# Designing a minibinder for a DUF721 protein

How can a small protein cover a surface that is oily in some places and charged in others? That is the problem posed by the DUF721 domain-containing protein of Luteibaculum oceani, whose helices present aliphatic and aromatic side chains alongside lysines and glutamates. Burying nonpolar surface is generally favorable, but taking water away from a polar group carries a cost unless that group finds a new partner.

Target sequence: MLFTLSIKRQNSEPLGAVIKRLLKAYRLNDKYYKVAIEEEWKQLMGPLITKHTESIYYKEGKLVIKLSSAVLRQELSFGKEKIMRSINKALGEPIIKTVELR

Starting minibinder, 88 residues: MSEKERRLEILKKIVDPLLEEARETVKELDTYENFRKWAKQYKQLLIIYMIATGKEIDVQKELAKREKLYRESLKKRRAETGESPEES

Here is the predicted structure of the unmutated complex.
């Protein structure tokens, strides 16, 4: 009960503060950003590249994208910094520091 | 029910009323800057909801729906006051 009340929004508390506390309390930051990056990746690359995306890993600034096509991996490797900047811009935070294509 | 499933169920019960409140709050926003701040928070709630439930949500489609509703609401409110809508 007390945990639920402390998570549940107080009448005057800003929603952003509640969201921040929730992400911290449930240790969701890396899992949250992984999902957020997946959503931005779909938007940025489109359905074909997304279909060839086997997995996305994110932890503490490191983004690793596993691709099922060596051709796509090679083509996208030339644009890793642009990919990073585009996703960070879309998220509004510089949460990606490095990108690895595998 | 496993501990992980119980924790996720509690998380969903916390997020559901926050989503409902956010959907009501968007009707009160008067600037596009405030809508953008709201949309960031709403997207965060949707992502947490997807984590808690395992459900897939088309986040971009949902956000586009909310932006359309916001613009329609703002246009109606400003027509009642004689103001022109902000540039979209």
């Amino acid at each position: 009960m007390l945990f639920t009340l402390s998570i549940k929004r107080q009448n005057s508390e800003p929603l952003g503060a509640v969201i921040k506390r929730l992400l911290k309390a449930y240790r969701l930051n890396d899992k949250y950003y992984k999902v957020a990056i997946e959503e931005e990746w779909k938007q940025l690359m489109g359905p074909l590249i997304t279909k060839h995306t086997e997995s996305i890993y994110y932890k503490e600034g490191k983004l690793v994208i596993k691709l099922s096509s060596a051709v796509l991996r090679q083509e996208l490797s030339f644009g890793k910094e642009k990919i990073m900047r585009s996703i960070n811009k879309a998220l509004g935070e510089p949460i990606i520091k490095t990108v690895e294509l595998r | 029910m496993s501990e992980k499933e119980r924790r996720l169920e509690i998380l969903k019960k916390i997020v559901d009323p926050l989503l409902e409140e956010a959907r009501e709050t968007v009707k009160e926003l008067d600037t596009y800057e405030n809508f953008r701040k709201w949309a960031k928070q709403y997207k965060q709630l949707l992502i947490i909801y997807m984590i808690a439930t395992g459900k897939e949500i088309d986040v971009q489609k949902e956000l586009a729906k909310r932006e359309k509703l916001y613009r329609e609401s703002l246009k109606k409110r400003r027509a009642e006051t004689g103001e022109s809508p902000e540039e979209s």

All structures here are computed, and every effect on binding is a judgment drawn from a structure prediction model's assessment of the interface, with nothing measured. Each candidate is built from and compared with the template, meaning the best design so far. Residues and numbered helices belong to the binder unless marked as the target's.

## Helix 2 and its flank on helix 1

What happens with tyrosine in place of Leu11 in helix 1, plus tyrosine in place of Gln41 and asparagine in place of Leu45 in helix 2?

Result: Predicted binding is much weaker. In the template, Leu11 rests against target Leu22 and Tyr26, while Gln41 and Leu45 cover target Leu15 and Ile19. The candidate cannot be placed reliably on the target. Crowding by the rings or a polar amide on an oily patch could be responsible, but the mutations cannot be separated.

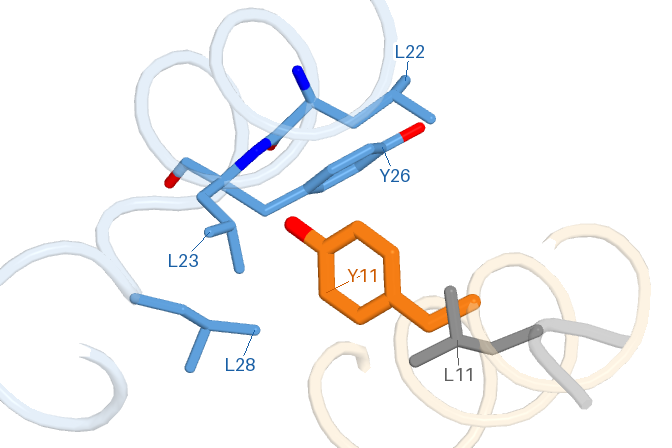
Tyrosine (orange) in place of Leu11 (gray), with target Leu22, Leu23, Tyr26 and Leu28 in blue. Only one of the repeated predictions is pictured each time, with dashes for its possible hydrogen bonds; the text goes by what most predictions agree on, which may be fewer bonds.

How does helix 2 respond to valine in place of Lys43?

Result: This mutation is predicted to impair binding. Lys43 forms a salt bridge with target Glu40, which short, uncharged valine cannot reproduce. Losing that pair is the likely cause, although the candidate's binding geometry is too uncertain to inspect.

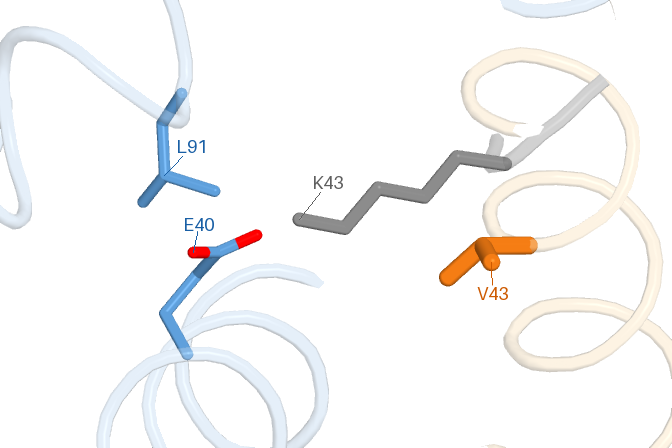
Valine in place of Lys43, with target Glu40 and Leu91.

What about asparagine in place of Lys43, with arginine in place of Ile51 farther along the helix?

Result: Predicted affinity is far lower, and again no dependable arrangement emerges. Asparagine lacks the charge to pair with target Glu40. Ile51 lies against target Lys31 and Val35, so arginine may both spoil a nonpolar contact and bring like charges together.

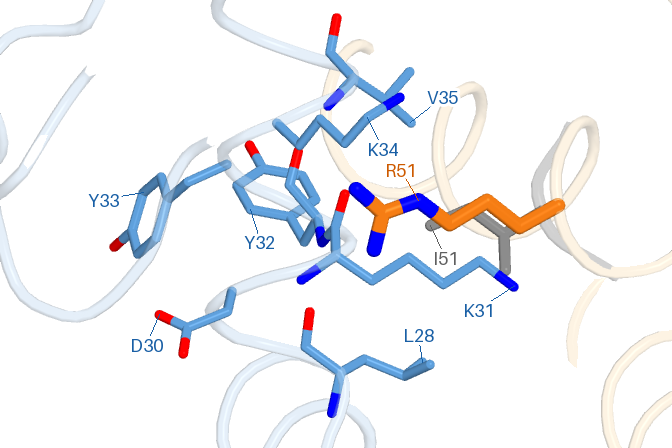
Arginine in place of Ile51, overlaid on the template's pose, with target residues including Lys31, Tyr32 and Val35.

Still in helix 2, what follows from arginine in place of Lys40 and phenylalanine in place of Ile47?

Result: The pair is predicted to be neutral, so the template stays. Position 40 remains peripheral, grazing target Leu91 and now Gly92. Phe47 keeps isoleucine's contacts with target Tyr32, Val35 and Ala36 and adds target Glu39, while Ile48 gains contact with target Tyr32. There seems to be room for a ring, without an evident reward.

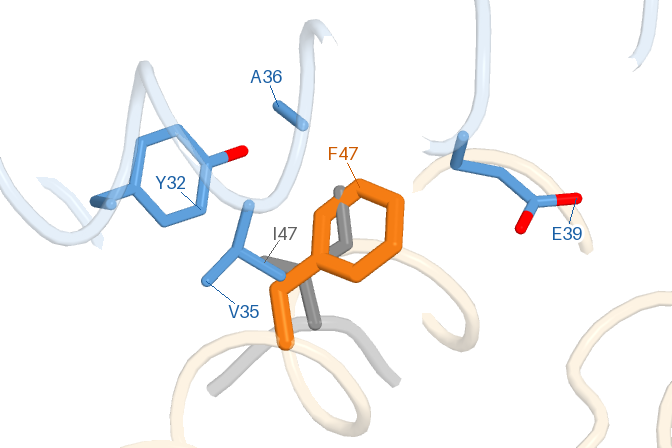
Phenylalanine in place of Ile47, with target Tyr32, Val35, Ala36 and Glu39.

Suppose helix 1 takes leucine in place of Ile10 and leucine in place of Ala22, while helix 2 takes alanine in place of Gln41. What then?

Result: Predicted affinity is about the same, and none is kept. Position 10 brushes target Tyr26 either way. Leu22 makes a new contact with target Leu15, whereas little Ala41 scarcely reaches target Leu15 and Ile19. The gain and the loss may cancel.

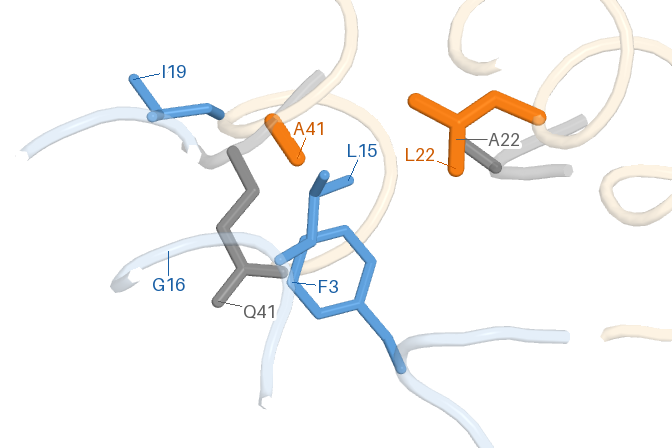
Alanine in place of Gln41 and leucine in place of Ala22, with target Phe3, Leu15 and Ile19.

## The margins of helix 1

What does aspartate in place of Glu21 do?

Result: It is expected to enhance affinity, and this candidate becomes the template. Glu21 lies against target Arg9 and forms a salt bridge with it. Aspartate, one methylene shorter, has no lasting target contact. The contacts do not explain the gain, but they caution against assuming that every salt bridge is worth keeping.

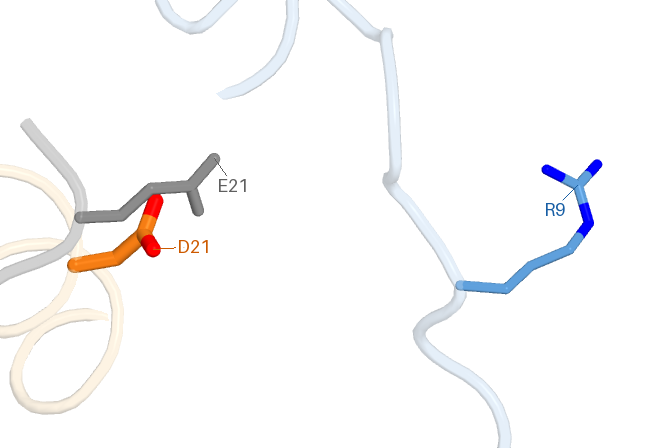
Aspartate in place of Glu21, with target Arg9.

And glutamate in place of Arg6, together with asparagine in place of Lys13?

Result: Predicted binding is stronger, and both mutations are carried forward. Neither position consistently touches the target before or after. The binder becomes more negative, which might suit the target's nearby basic residues, but no direct contact accounts for the change.

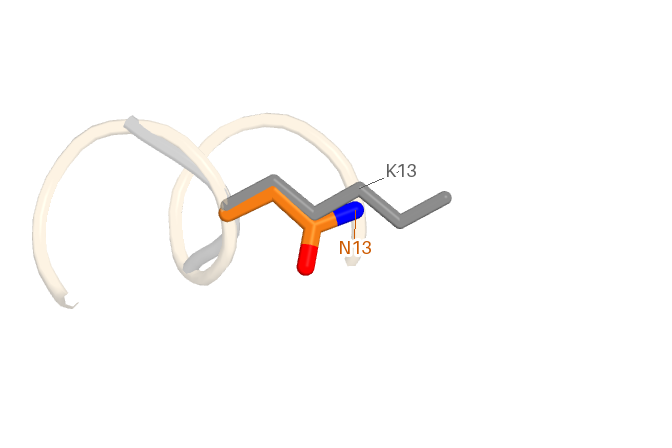
Asparagine in place of Lys13, with no target residue near enough to show.

## Position 41 and its helix 2 neighbors

How does a candidate fare with threonine in place of Ile10 and asparagine in place of Gln41?

Result: Predicted binding is essentially unchanged, and the template stands. Thr10 skims target Tyr26 as isoleucine does. In the current template Gln41 engages only target Leu15, and Asn41 adds target Ile19, with no net benefit in this combination.

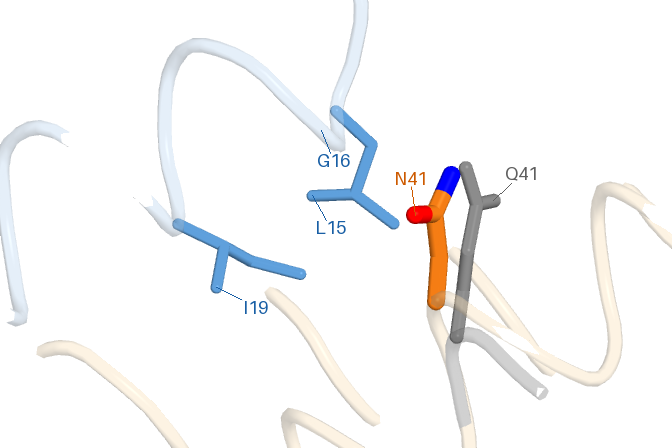
Asparagine in place of Gln41, with target Leu15, Gly16 and Ile19.

What if asparagine in place of Gln41 comes with isoleucine in place of Thr25, in helix 1?

Result: This combination is expected to reduce affinity. Asn41 again meets target Leu15 and Ile19, while position 25 goes from no persistent contact to a glancing one with target Arg9. Comparison with the previous candidate casts suspicion on Ile25, though such a faint contact offers little explanation.

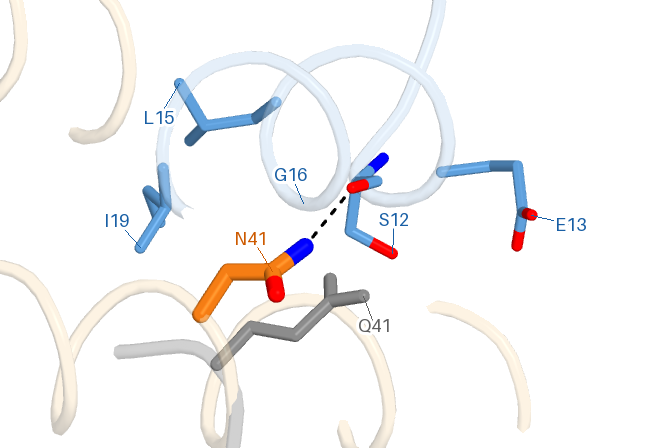
Asparagine in place of Gln41, with target Ser12, Glu13, Leu15 and Ile19.

What comes of methionine in place of Gln41 and arginine in place of Lys43?

Result: Together they are predicted to be strongly deleterious. Met41 keeps target Leu15 and reaches target Phe3 and Ile7, and Arg43 preserves the salt bridge to target Glu40. However, the binder shifts, and Gln44 loses the hydrogen bond it makes to target Tyr32 in the template. The local gains may come at the expense of the overall fit.

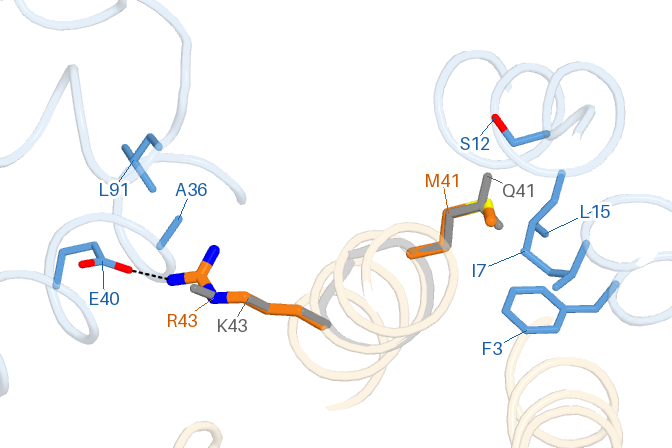
Methionine in place of Gln41 and arginine in place of Lys43, with the template overlaid on the new pose beside target Phe3, Ile7, Leu15 and Glu40.

How about arginine in place of Gln44 and valine in place of Ile47?

Result: Predicted affinity is much lower. Arg44 still lies against target Ile19 and Tyr32 but lacks glutamine's hydrogen bond to that tyrosine. The smaller Val47 holds target Tyr32 and Val35 and loses target Ala36. Either loss could matter, as could placing a charge beside nonpolar surface.

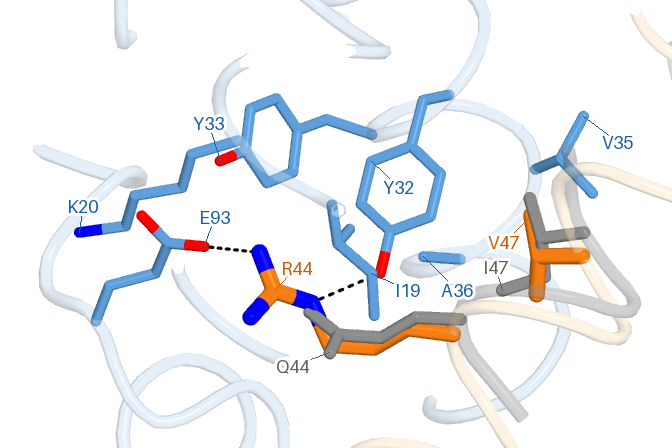
Arginine in place of Gln44 and valine in place of Ile47, with target Ile19, Tyr32, Val35 and Ala36.

What happens when arginine in place of Gln44 is paired with leucine in place of Gln41?

Result: These mutations are predicted to impair binding severely. The hydrogen bond to target Tyr32 is again missing. Leu41 touches target Phe3 as well as Leu15, but the binder moves: Arg7 and Leu11 leave target Tyr26, and Glu6 meets it instead. Glu3 gains a salt bridge to target Lys31, while Arg7 brings a like charge near that lysine. Arg44 is a reasonable suspect in both candidates, although it is never tested alone.

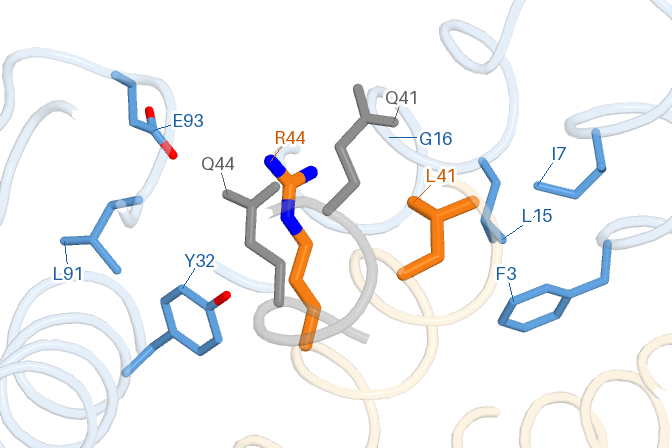
Arginine in place of Gln44 and leucine in place of Gln41, with target residues including Phe3, Leu15 and Tyr32.

## The shared face of helices 1 and 2

What is the effect of valine in place of Leu18, in helix 1?

Result: Predicted binding is weaker. Leu18 lightly touches target Leu15, Val18 and Leu22, and the shorter valine no longer reaches the last of these. Reduced reach may be the reason, or valine's branching near the backbone may suit the helix less well.

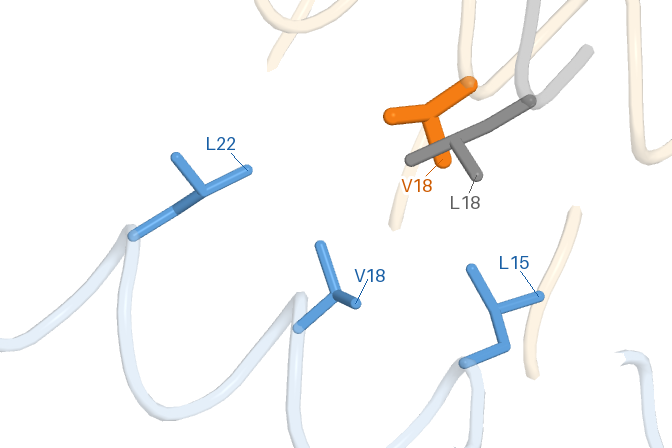
Valine in place of Leu18, with target Leu15, Val18 and Leu22.

Where does glycine in place of Pro17, in helix 1, lead when combined with asparagine in place of Gln41?

Result: The pair is predicted to be beneficial and enters the template. Asn41 once more adds target Ile19 to its contact with target Leu15, while neither residue at position 17 steadily engages the target. Since the other Asn41 candidates show no gain, removing proline may contribute, perhaps by relaxing a distortion in the helix. Glycine is not tested separately.

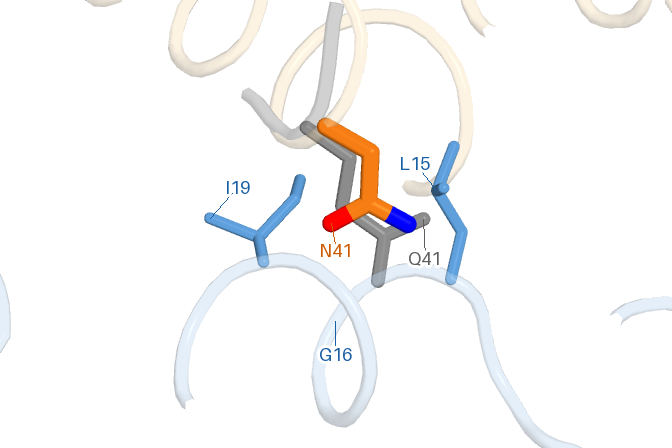
Asparagine in place of Gln41, beside target Leu15, Gly16 and Ile19.

What should we expect from threonine in place of Ile10, with phenylalanine in place of Asn41 and valine in place of Ala52 in helix 2?

Result: Predicted affinity is higher, and all three are kept. Phe41 reaches target Phe3 while retaining target Leu15 and Ile19, a nonpolar cluster that plausibly suits an aromatic ring. Position 10 loses a faint contact with target Phe3 but still brushes target Tyr26, and position 52 remains without a steady partner. Elsewhere, Ile48 gains target Ile19, Gln60 forms a hydrogen bond to target Gln43, and Ile14 leaves target Leu22. The ring is an appealing explanation, but the credit belongs to the set.

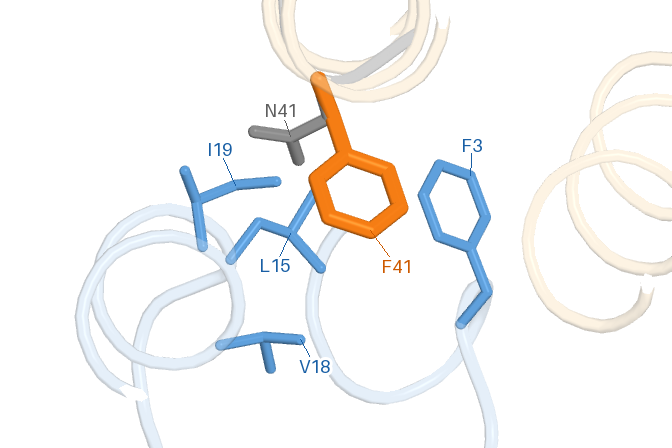
Phenylalanine in place of Asn41, with the previous template overlaid on the new pose beside target Phe3, Leu15, Val18 and Ile19.

How do isoleucine in place of Thr10, arginine in place of Leu11 and leucine in place of Ile47 fare together?

Result: They are expected to reduce affinity sharply. Position 10 loses its light touch on target Tyr26, Arg11 keeps leucine's contact with that ring, and Leu47 retains target Tyr32, Val35 and Ala36. Leu18 and Ile48 even gain target Leu22, and Ile51 gains target Leu28. However, Arg7 loses its hydrogen bond to the backbone of target Ala25. A new positive charge one turn from Arg7 may disturb it, though the contacts only partly explain so large a drop.

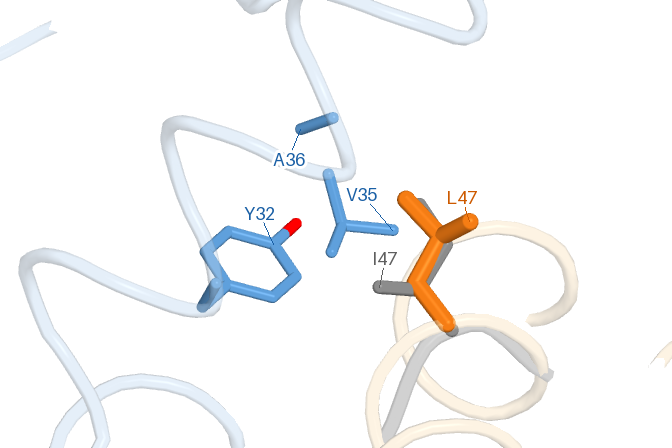
Leucine in place of Ile47, with target Tyr32, Val35 and Ala36.

What about tyrosine in place of Arg7 and tryptophan in place of Thr25 in helix 1, with asparagine in place of Lys40 in helix 2?

Result: Predicted affinity is lower, so the template is retained. Tyr7 stays against target Tyr26 but lacks arginine's hydrogen bond to target Ala25. Trp25 trades threonine's glancing contacts with target Phe3 and Thr4 for closer ones with target Ile7 and Leu15. Asn40 gives up lysine's faint contacts with target Leu91 and Gly92. The added nonpolar contact apparently fails to offset the other changes.

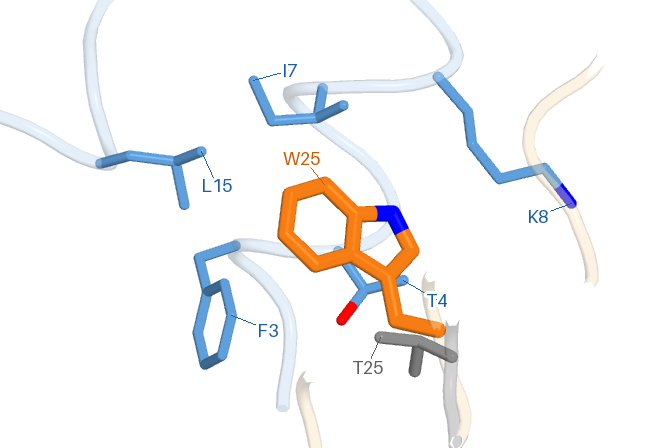
Tryptophan in place of Thr25, with target Phe3, Thr4, Ile7, Lys8 and Leu15.

## The whole interface

The best design is the candidate that introduces Phe41, and its predicted binding is much stronger than the starting design's. It carries the new residues Glu6, Thr10, Asn13, Gly17, Asp21, Phe41 and Val52.

Final sequence: MSEKEERLETLKNIVDGLLEDARETVKELDTYENFRKWAKFYKQLLIIYMIVTGKEIDVQKELAKREKLYRESLKKRRAETGESPEES

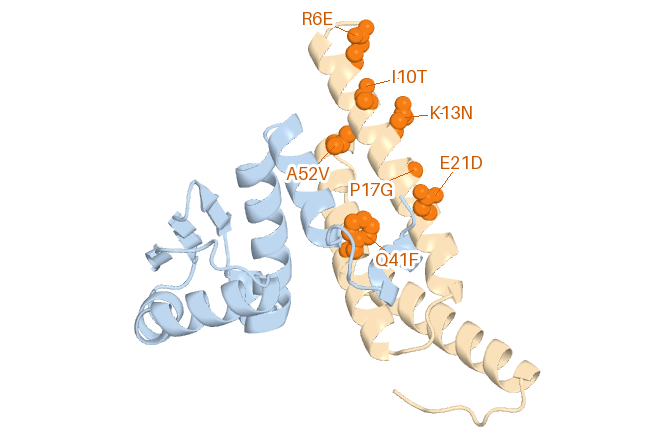
The final complex, with the target pale blue, the binder pale orange and side chains that differ from the start as orange spheres.

So what does this target want from a binder? The predictions favor a largely nonpolar face on helix 2. Phe41, Leu45 and Ile48 together cover target Phe3, Leu15, Ile19 and Leu23, while Ile47 and Ile51 meet the patch around target Tyr32 and Val35. Position 47 also appears to tolerate a ring. Around this core, aliphatic side chains extend the contact: Leu11 on target Tyr26, the loop residue Leu29 on target Ile7, and Val59 of helix 3 on target Glu39.

The favored design also supplies specific polar partners: Lys43 for target Glu40, Gln44 for target Tyr32, Arg7 for the backbone of target Ala25, and Gln60 for target Gln43. Single mutations support lysine over valine at 43, leucine over valine at 18, and aspartate over glutamate at 21. The other preferences rest on grouped mutations or modelled contacts.

The predictions disfavor removing the charge at 43, as well as combinations that put arginine at 11, 44 or 51 or asparagine at 45. They favor added nonpolar contact only in designs that also preserve the hydrogen bonds and the salt bridge to target Glu40.